Substitutions in a nanobody against a bacterial pyridoxamine 5'-phosphate oxidase family protein

Target: MPSGSCNSLSELPERASGVVLGAERGVLGTLDSRGRPHLVPVCWIALQGRLYVPVDHKPKSAKVQQRVRNVERNPEASLLLDHYERDWTRLGWVMVRGPAHVEPVGEASASFVARYEQYALHPPEDEAIVLQPRRILWWTWQ

Starting nanobody, numbered sequentially along the chain: QVQLVETGGGLVQPGGSLRLSCTASGFIGGILEGTWYRQAPGKQRELVAVINPILNKINYTDSVRGRFTISRDNTKNMVYLQMNSLKPEDTAVYYCNVDLGSSWGQGTQVTVSS

Co-folded model of the target and the binder:
């Protein structure tokens, strides 16, 4: 079962890149004020070698803002992208690690609209958490 | 490094058709997500169409829905945009984007004028 690491998304082998392309949601990992892991499902896109997670100003809970507070206090972050199905020969995951910060969504708004139908109606206009890949770990069954 | 080349632009009369092609080169997976954007002078780059064959998603911006068709050929690493019933408002530089981490290409100019 192949595994490895690299420093950029463009270096992923074919099967791992397929896992990333098929992942509609990711799991964003950040550290809370007590140093505990905080994990939430997120929409995401890649643009120019960076990963963007939108900051949704109309969340059902204040927990959307928790990820922003976490990143501003400690920039260590991870984005986990995976594929699970009952045919285990098709399994894989990719974990992107690096520093993250908050910036205006800017040009990435169009990429969110391109990827998610819900954003086509209400494009993201505010901020995004931006993860700079420093180290990428991957694993695939085949 | 992944490189993108857009071709197929040109000058066309209103109501005409063009077919744009996007070729990705460099080492990439055999699976491509294709996106087309366009940018008119003085405007922001905007989404035109997206195709993701892994997720079976095809989407279009409202202004082109029913007139443009995005498609791909997995065996050739090609993404296409068939543009029918072209209008002067479609005049722009058209850009494709494929796979993760790719930079913008130079684009291909589409000009629709009488």
């Amino acid at each position: 079962m192949p595994s490895g690491s690299c420093n950029s998304l463009s270096e992923l082998p074919e099967r791992a890149s397929g896992v990333v392309l098929g992942a509609e949601r990711g799991v964003l990992g950040t550290l809370d004020s007590r140093g505990r892991p905080h994990l939430v499902p997120v929409c995401w896109i890649a643009l120019q070698g960076r990963l963007y997670v939108p900051v949704d100003h109309k969340p059902k809970s204040a927990k959307v803002q928790q990820r922003v507070r976490n990143v501003e206090r400690n920039p260590e972050a991870s984005l986990l992208l995976d594929h699970y199905e009952r045919d285990w020969t098709r399994l894989g995951w990719v974990m992107v690690r690096g520093p993250a910060h908050v910036e205006p969504v800017g040009e990435a708004s169009a990429s969110f609209v391109a990827r998610y139908e819900q954003y086509a109606l209400h494009p993201p206009e505010d901020e995004a958490i931006v993860l700079q890949p420093r180290r990428i770990l991957w694993w695939t069954w085949q | 490094q992944v490189q993108l080349v857009e071709t197929g632009g040109g000058l066309v009369q209103p109501g005409g058709s063009l077919r744009l092609s996007c070729t990705a080169s460099g080492f990439i997976g055999g699976i491509l997500e294709g996106t087309w954007y366009r940018q008119a002078p003085g405007k922001q780059r905007e989404l035109v169409a997206v195709i993701n064959p892994i997720l079976n998603k095809i989407n279009y911006t409202d202004s082109v829905r029913g007139r443009f068709t995005i498609s791909r050929d997995n065996t050739k690493n090609m993404v296409y945009l068939q543009m029918n019933s072209l209008k002067p408002e479609d005049t722009a530089v058209y850009y494709c984007n494929v796979d993760l981490g790719s930079s913008w290409g130079q684009g291909t100019q589409v000009t629709v004028s009488s």

All structures and outcomes here are computed predictions, and none is a measurement.

Flag on G to Y at position 30 with L to I at position 55: possible affinity loss. Binder G30 in CDR1 only grazes target E14, while L55 in CDR2 rests on target G22 and E24. The variant has no reliable pose, so neither substitution can be singled out. The starting design stays as the template.

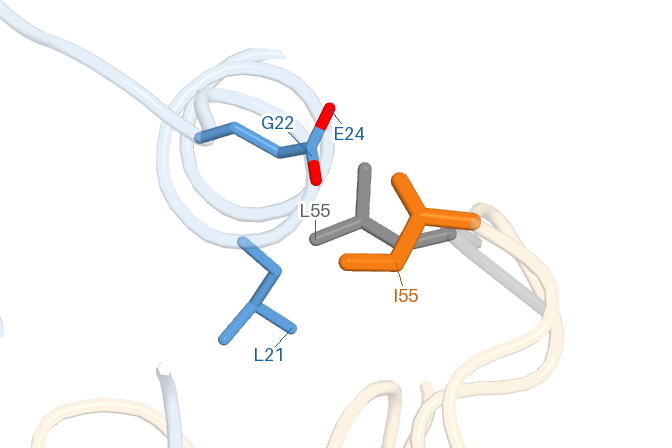
L to I at position 55 on the earlier pose, near target L21, G22 and E24, with the old side chain gray, the new orange and target residues blue. These views use one predicted model apiece and draw its polar contacts as dashes; the text follows the consensus of the predictions, so the two can differ.

My guess is that I to L at position 31 with N to D at position 59 weakens binding. Binder I31 lies against target L21, and N59 brushes target V113. One substitution moves a branch point and the other adds charge, but without a dependable pose the cause is unclear. Both are dropped.

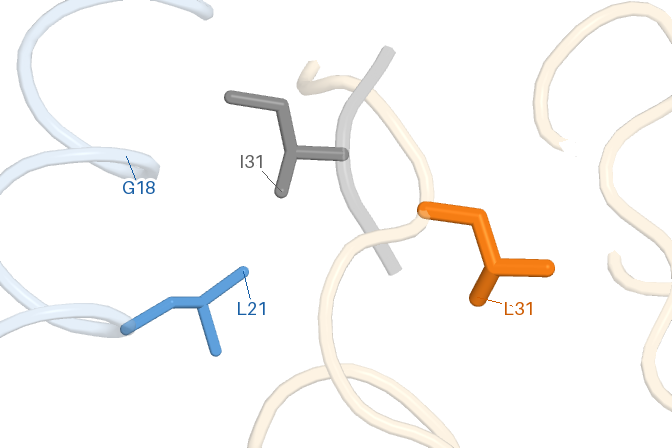
I to L at position 31 on the earlier pose, near target G18 and L21.

Introduce I to V at position 54 and what you get is a predicted improvement in binding. In CDR2, I54 touches target G22, whereas the shorter V54 touches both G22 and L21. Glycine leaves the target's helix backbone exposed, and a compact side chain probably nestles closer to it. V54 joins the template.

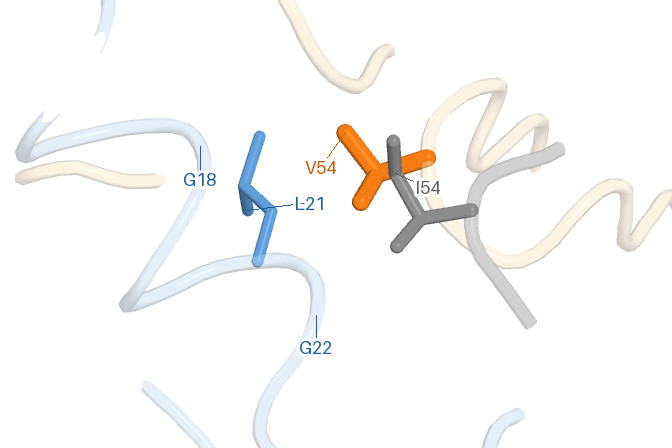
I to V at position 54, near target G18, L21 and G22.

Flag on N to G at position 52 with L to W at position 55: possible large affinity loss. Binder N52 hydrogen-bonds to the backbone of target L21, which a glycine has no side chain to do, and tryptophan may crowd target G22 and E24. Either could explain the lack of a credible pose. The template stands.

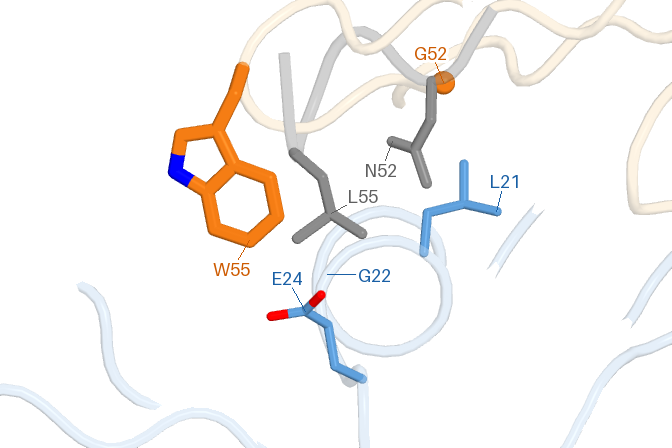
N to G at position 52 and L to W at position 55 on the earlier pose, near target L21, G22 and E24.

My guess is that G to L at position 101 weakens binding. This CDR3 glycine skims target Q48 and G49, and leucine adds only a glancing touch on target S10. The contacts explain little, though the loop may need glycine's flexibility. G101 stays.

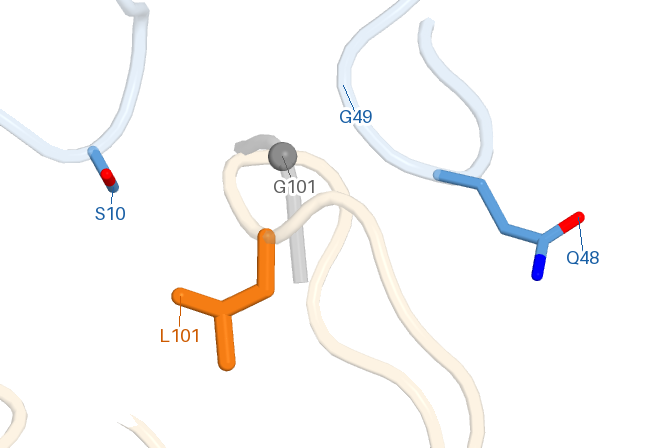
G to L at position 101, near target S10, Q48 and G49.

Introduce L to Y at position 55 with L to G at position 100 and you get a steep predicted decline in binding. Binder L100 in CDR3 sits against target L9, so glycine removes a hydrophobic contact just as tyrosine adds bulk by target G22 and E24. No convincing pose emerges, and both leucines stay.

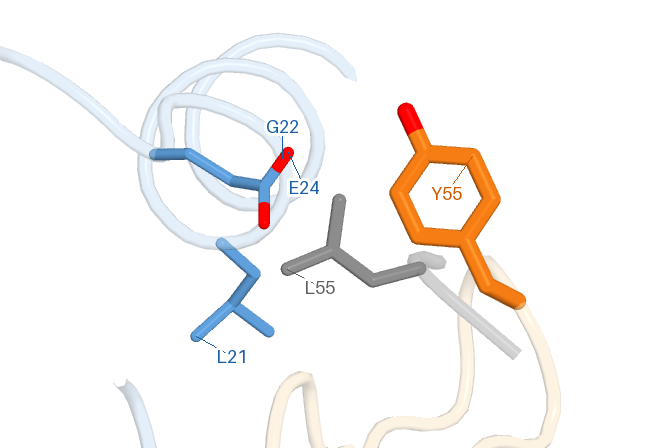
L to Y at position 55 on the earlier pose, near target L21, G22 and E24.

Flag on G to R at position 30: possible affinity loss. Binder G30 has no consistent contact in this template. Arginine could in principle pair with nearby target E14, but the complex is too uncertain to show that or explain the result. The template is unchanged.

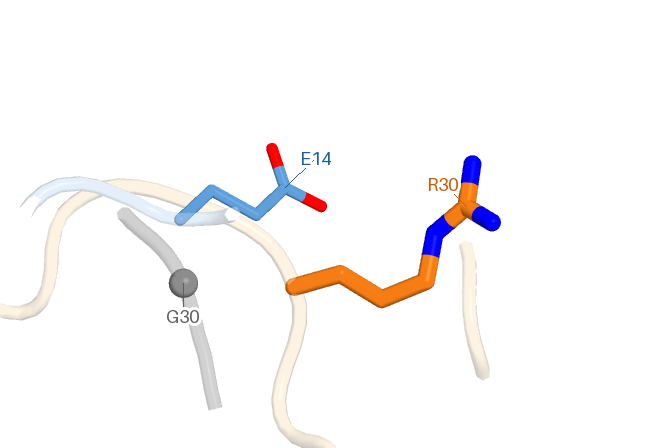
G to R at position 30, near target E14.

My guess is that D to N at position 99 strengthens binding. This CDR3 residue goes from grazing target A46, Q48 and G49 to grazing A46 and R115. Elsewhere, binder I28 gains a backbone hydrogen bond with target S10, L100 reaches target V20, and W104 hydrogen-bonds to target E107, while binder L47 and N59 lose contacts with target A110 and A114. Removing a charge beside a hydrophobic patch may let the nanobody settle better. N99 is kept.

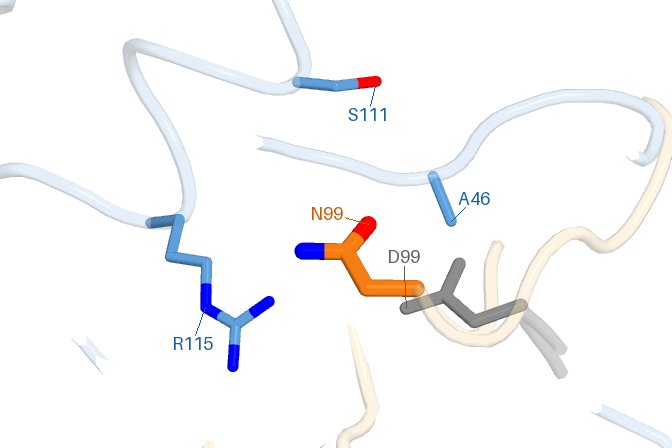
D to N at position 99, near target A46, S111 and R115.

Introduce V to P at position 54 with N to P at position 97 and the prediction is a sharp decline in binding. Binder V54 leans on target L21, and N97 hardly meets target L47. Proline restricts the backbone and removes its hydrogen-bond donor, so either substitution might distort the nanobody. There is no trustworthy pose, and neither is kept.

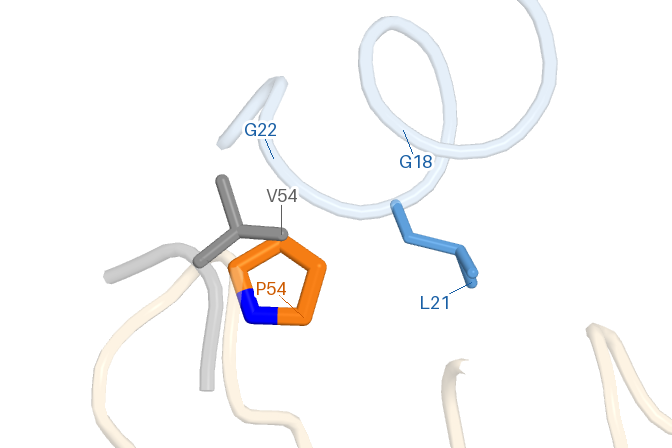
V to P at position 54, near target G18, L21 and G22.

Flag on G to R at position 30, now with N99 present: possible affinity loss. Where glycine has no stable contact, R30 lies against target E14 and hydrogen-bonds to it through the backbone, without a salt bridge. Binder Y37, L47 and N59 gain contacts, but I28 loses target S10 and E11, and V54 loses target L21. The trade seems unfavorable, and the template stands.

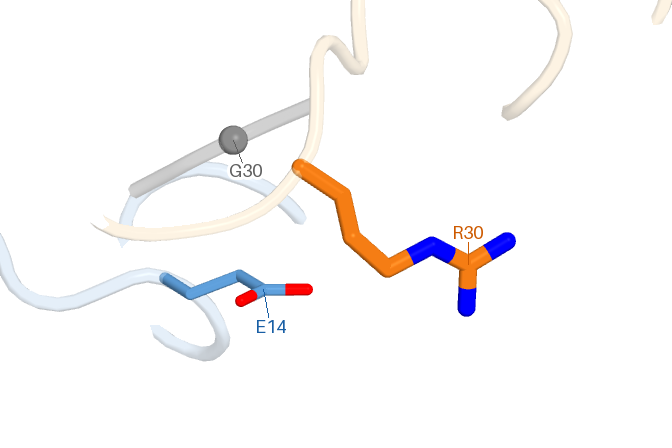
G to R at position 30, near target E14.

My guess is that G to R at position 30 with E to Q at position 33 strengthens binding. The pose shifts, and R30 adds a salt bridge to the contacts it made with target E14 in the previous trial. Binder Q33 touches target L21 just as E33 does. Binder Y37 gains target L47, and N59 replaces binder L47 on target A114, while I28 loses target S10 and E11. Only Q33 distinguishes this from the previous trial, so it helps alongside R30, perhaps because a neutral amide suits a leucine neighbor better than a charge does. Both enter the template.

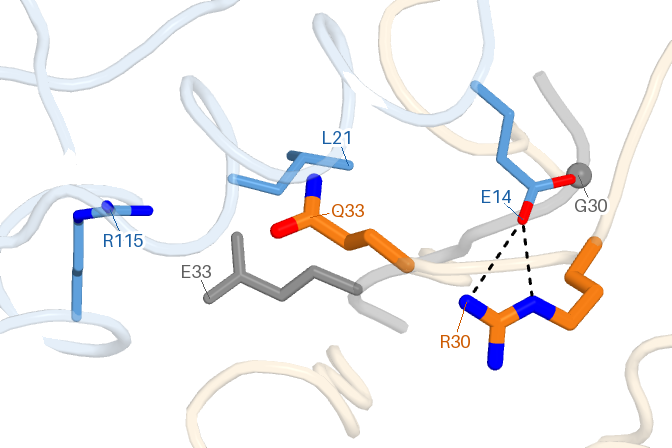
G to R at position 30 and E to Q at position 33, with target E14, L21 and R115.

Introduce L to H at position 55 with N to F at position 99 and you get a large predicted decline in binding. Binder L55 covers target G22 and E24, and N99 now meets target L21. Either ring may fit poorly, but no reliable pose is available to tell. Both are discarded.

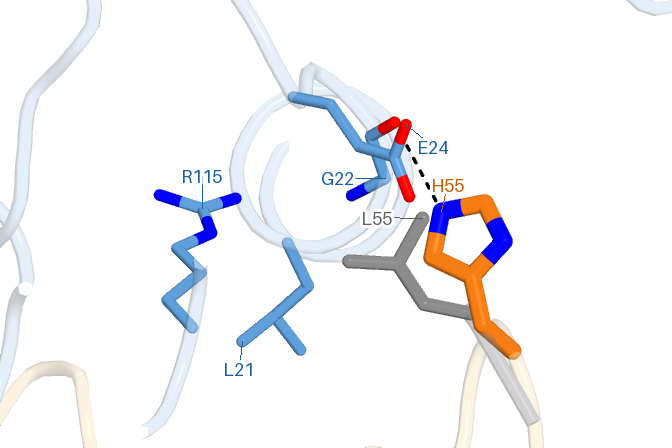
L to H at position 55, with target L21, G22, E24 and R115.

Flag on V to W at position 54: possible large affinity loss. Tryptophan touches target G22 as valine does, gaining no partner, while binder R30 loses its packing against target E14. I suspect the bulk disturbs the fit, consistent with valine also beating isoleucine. V54 stays.

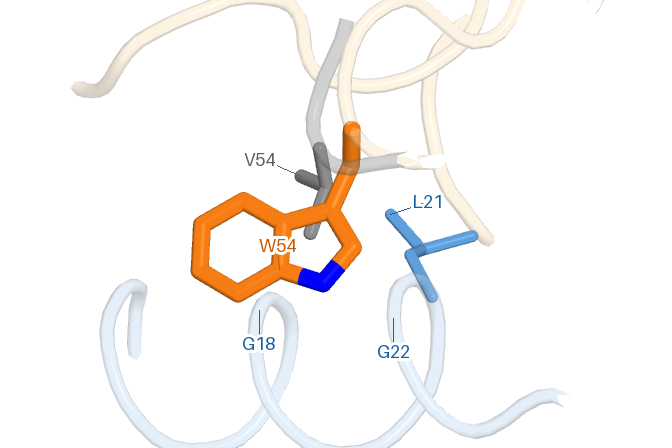
V to W at position 54, near target G18, L21 and G22.

My guess is that N to M at position 99 greatly weakens binding. Methionine keeps target L21 and adds W44 and A46, and binder I31 and Y37 gain contacts too. However, binder L32 loses target S17 and L21, and R30 loses its backbone hydrogen bond to target E14. The longer side chain apparently fits at the expense of CDR1's placement. N99 stays.

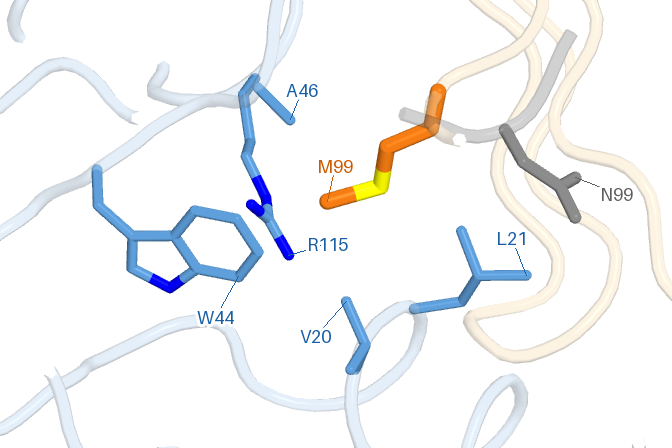
N to M at position 99, with the old binder on the new pose, near target V20, L21, W44, A46 and R115.

Introduce I to T at position 28 with G to Q at position 29 and you get a predicted improvement in binding. Neither residue at binder position 28 holds a lasting contact. G29 only grazes target E14, whereas Q29 lies against it and hydrogen-bonds to the backbone of target L12. That polar reach is a plausible reason, though the substitutions are not tested separately. Both are kept.

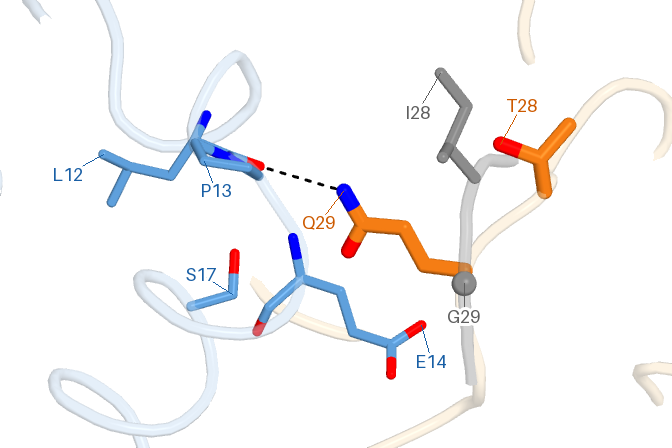
I to T at position 28 and G to Q at position 29, near target L12, P13, E14 and S17.

Flag on R to D at position 30: possible affinity loss. Aspartate retains the packing and backbone hydrogen bond with target E14, but the salt bridge gives way to two neighboring negative charges, which likely repel. R30 stays.

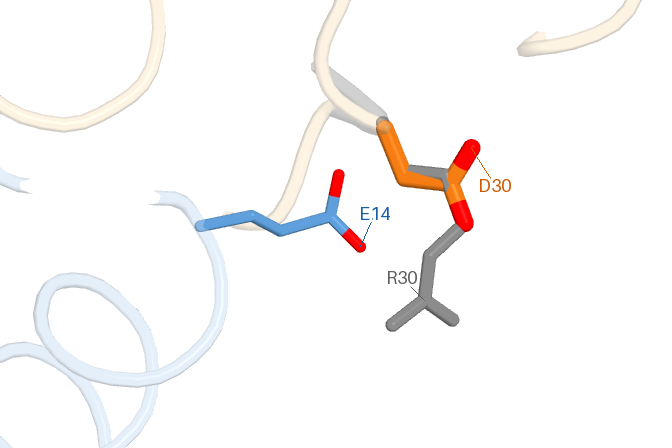
R to D at position 30, near target E14.

The best design carries T28, Q29, R30, Q33, V54 and N99, and is predicted to bind far better than the start, with a confidently modelled interface: QVQLVETGGGLVQPGGSLRLSCTASGFTQRILQGTWYRQAPGKQRELVAVINPVLNKINYTDSVRGRFTISRDNTKNMVYLQMNSLKPEDTAVYYCNVNLGSSWGQGTQVTVSS

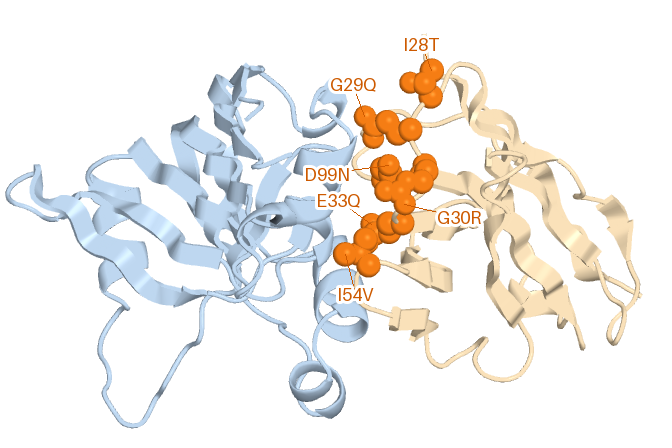
The final complex, with the target pale blue, the binder pale orange and side chains that differ from the start as orange spheres.

The predictions favor a binder centered on target L21. Binder L32, Q33, N99 and L100 surround it, N52 hydrogen-bonds to its backbone, and L100 also covers target L9, S17 and V20. Neutral amides do better than acids at binder positions 33 and 99, and compact valine is preferred at 54, over target G22.

Around this patch, the models favor polar partners: binder Q29 for the backbone of target L12, K57 for target E24, N59 for the backbone of target A114, and R30 for target E14, although arginine succeeds only with Q33 present.

The predictions argue against tryptophan at binder position 54, methionine at 99, leucine at 101 and aspartate at 30. Prolines and replacements for binder N52, L55 or L100 also fare poorly, but only ever in pairs, so their individual costs are unknown.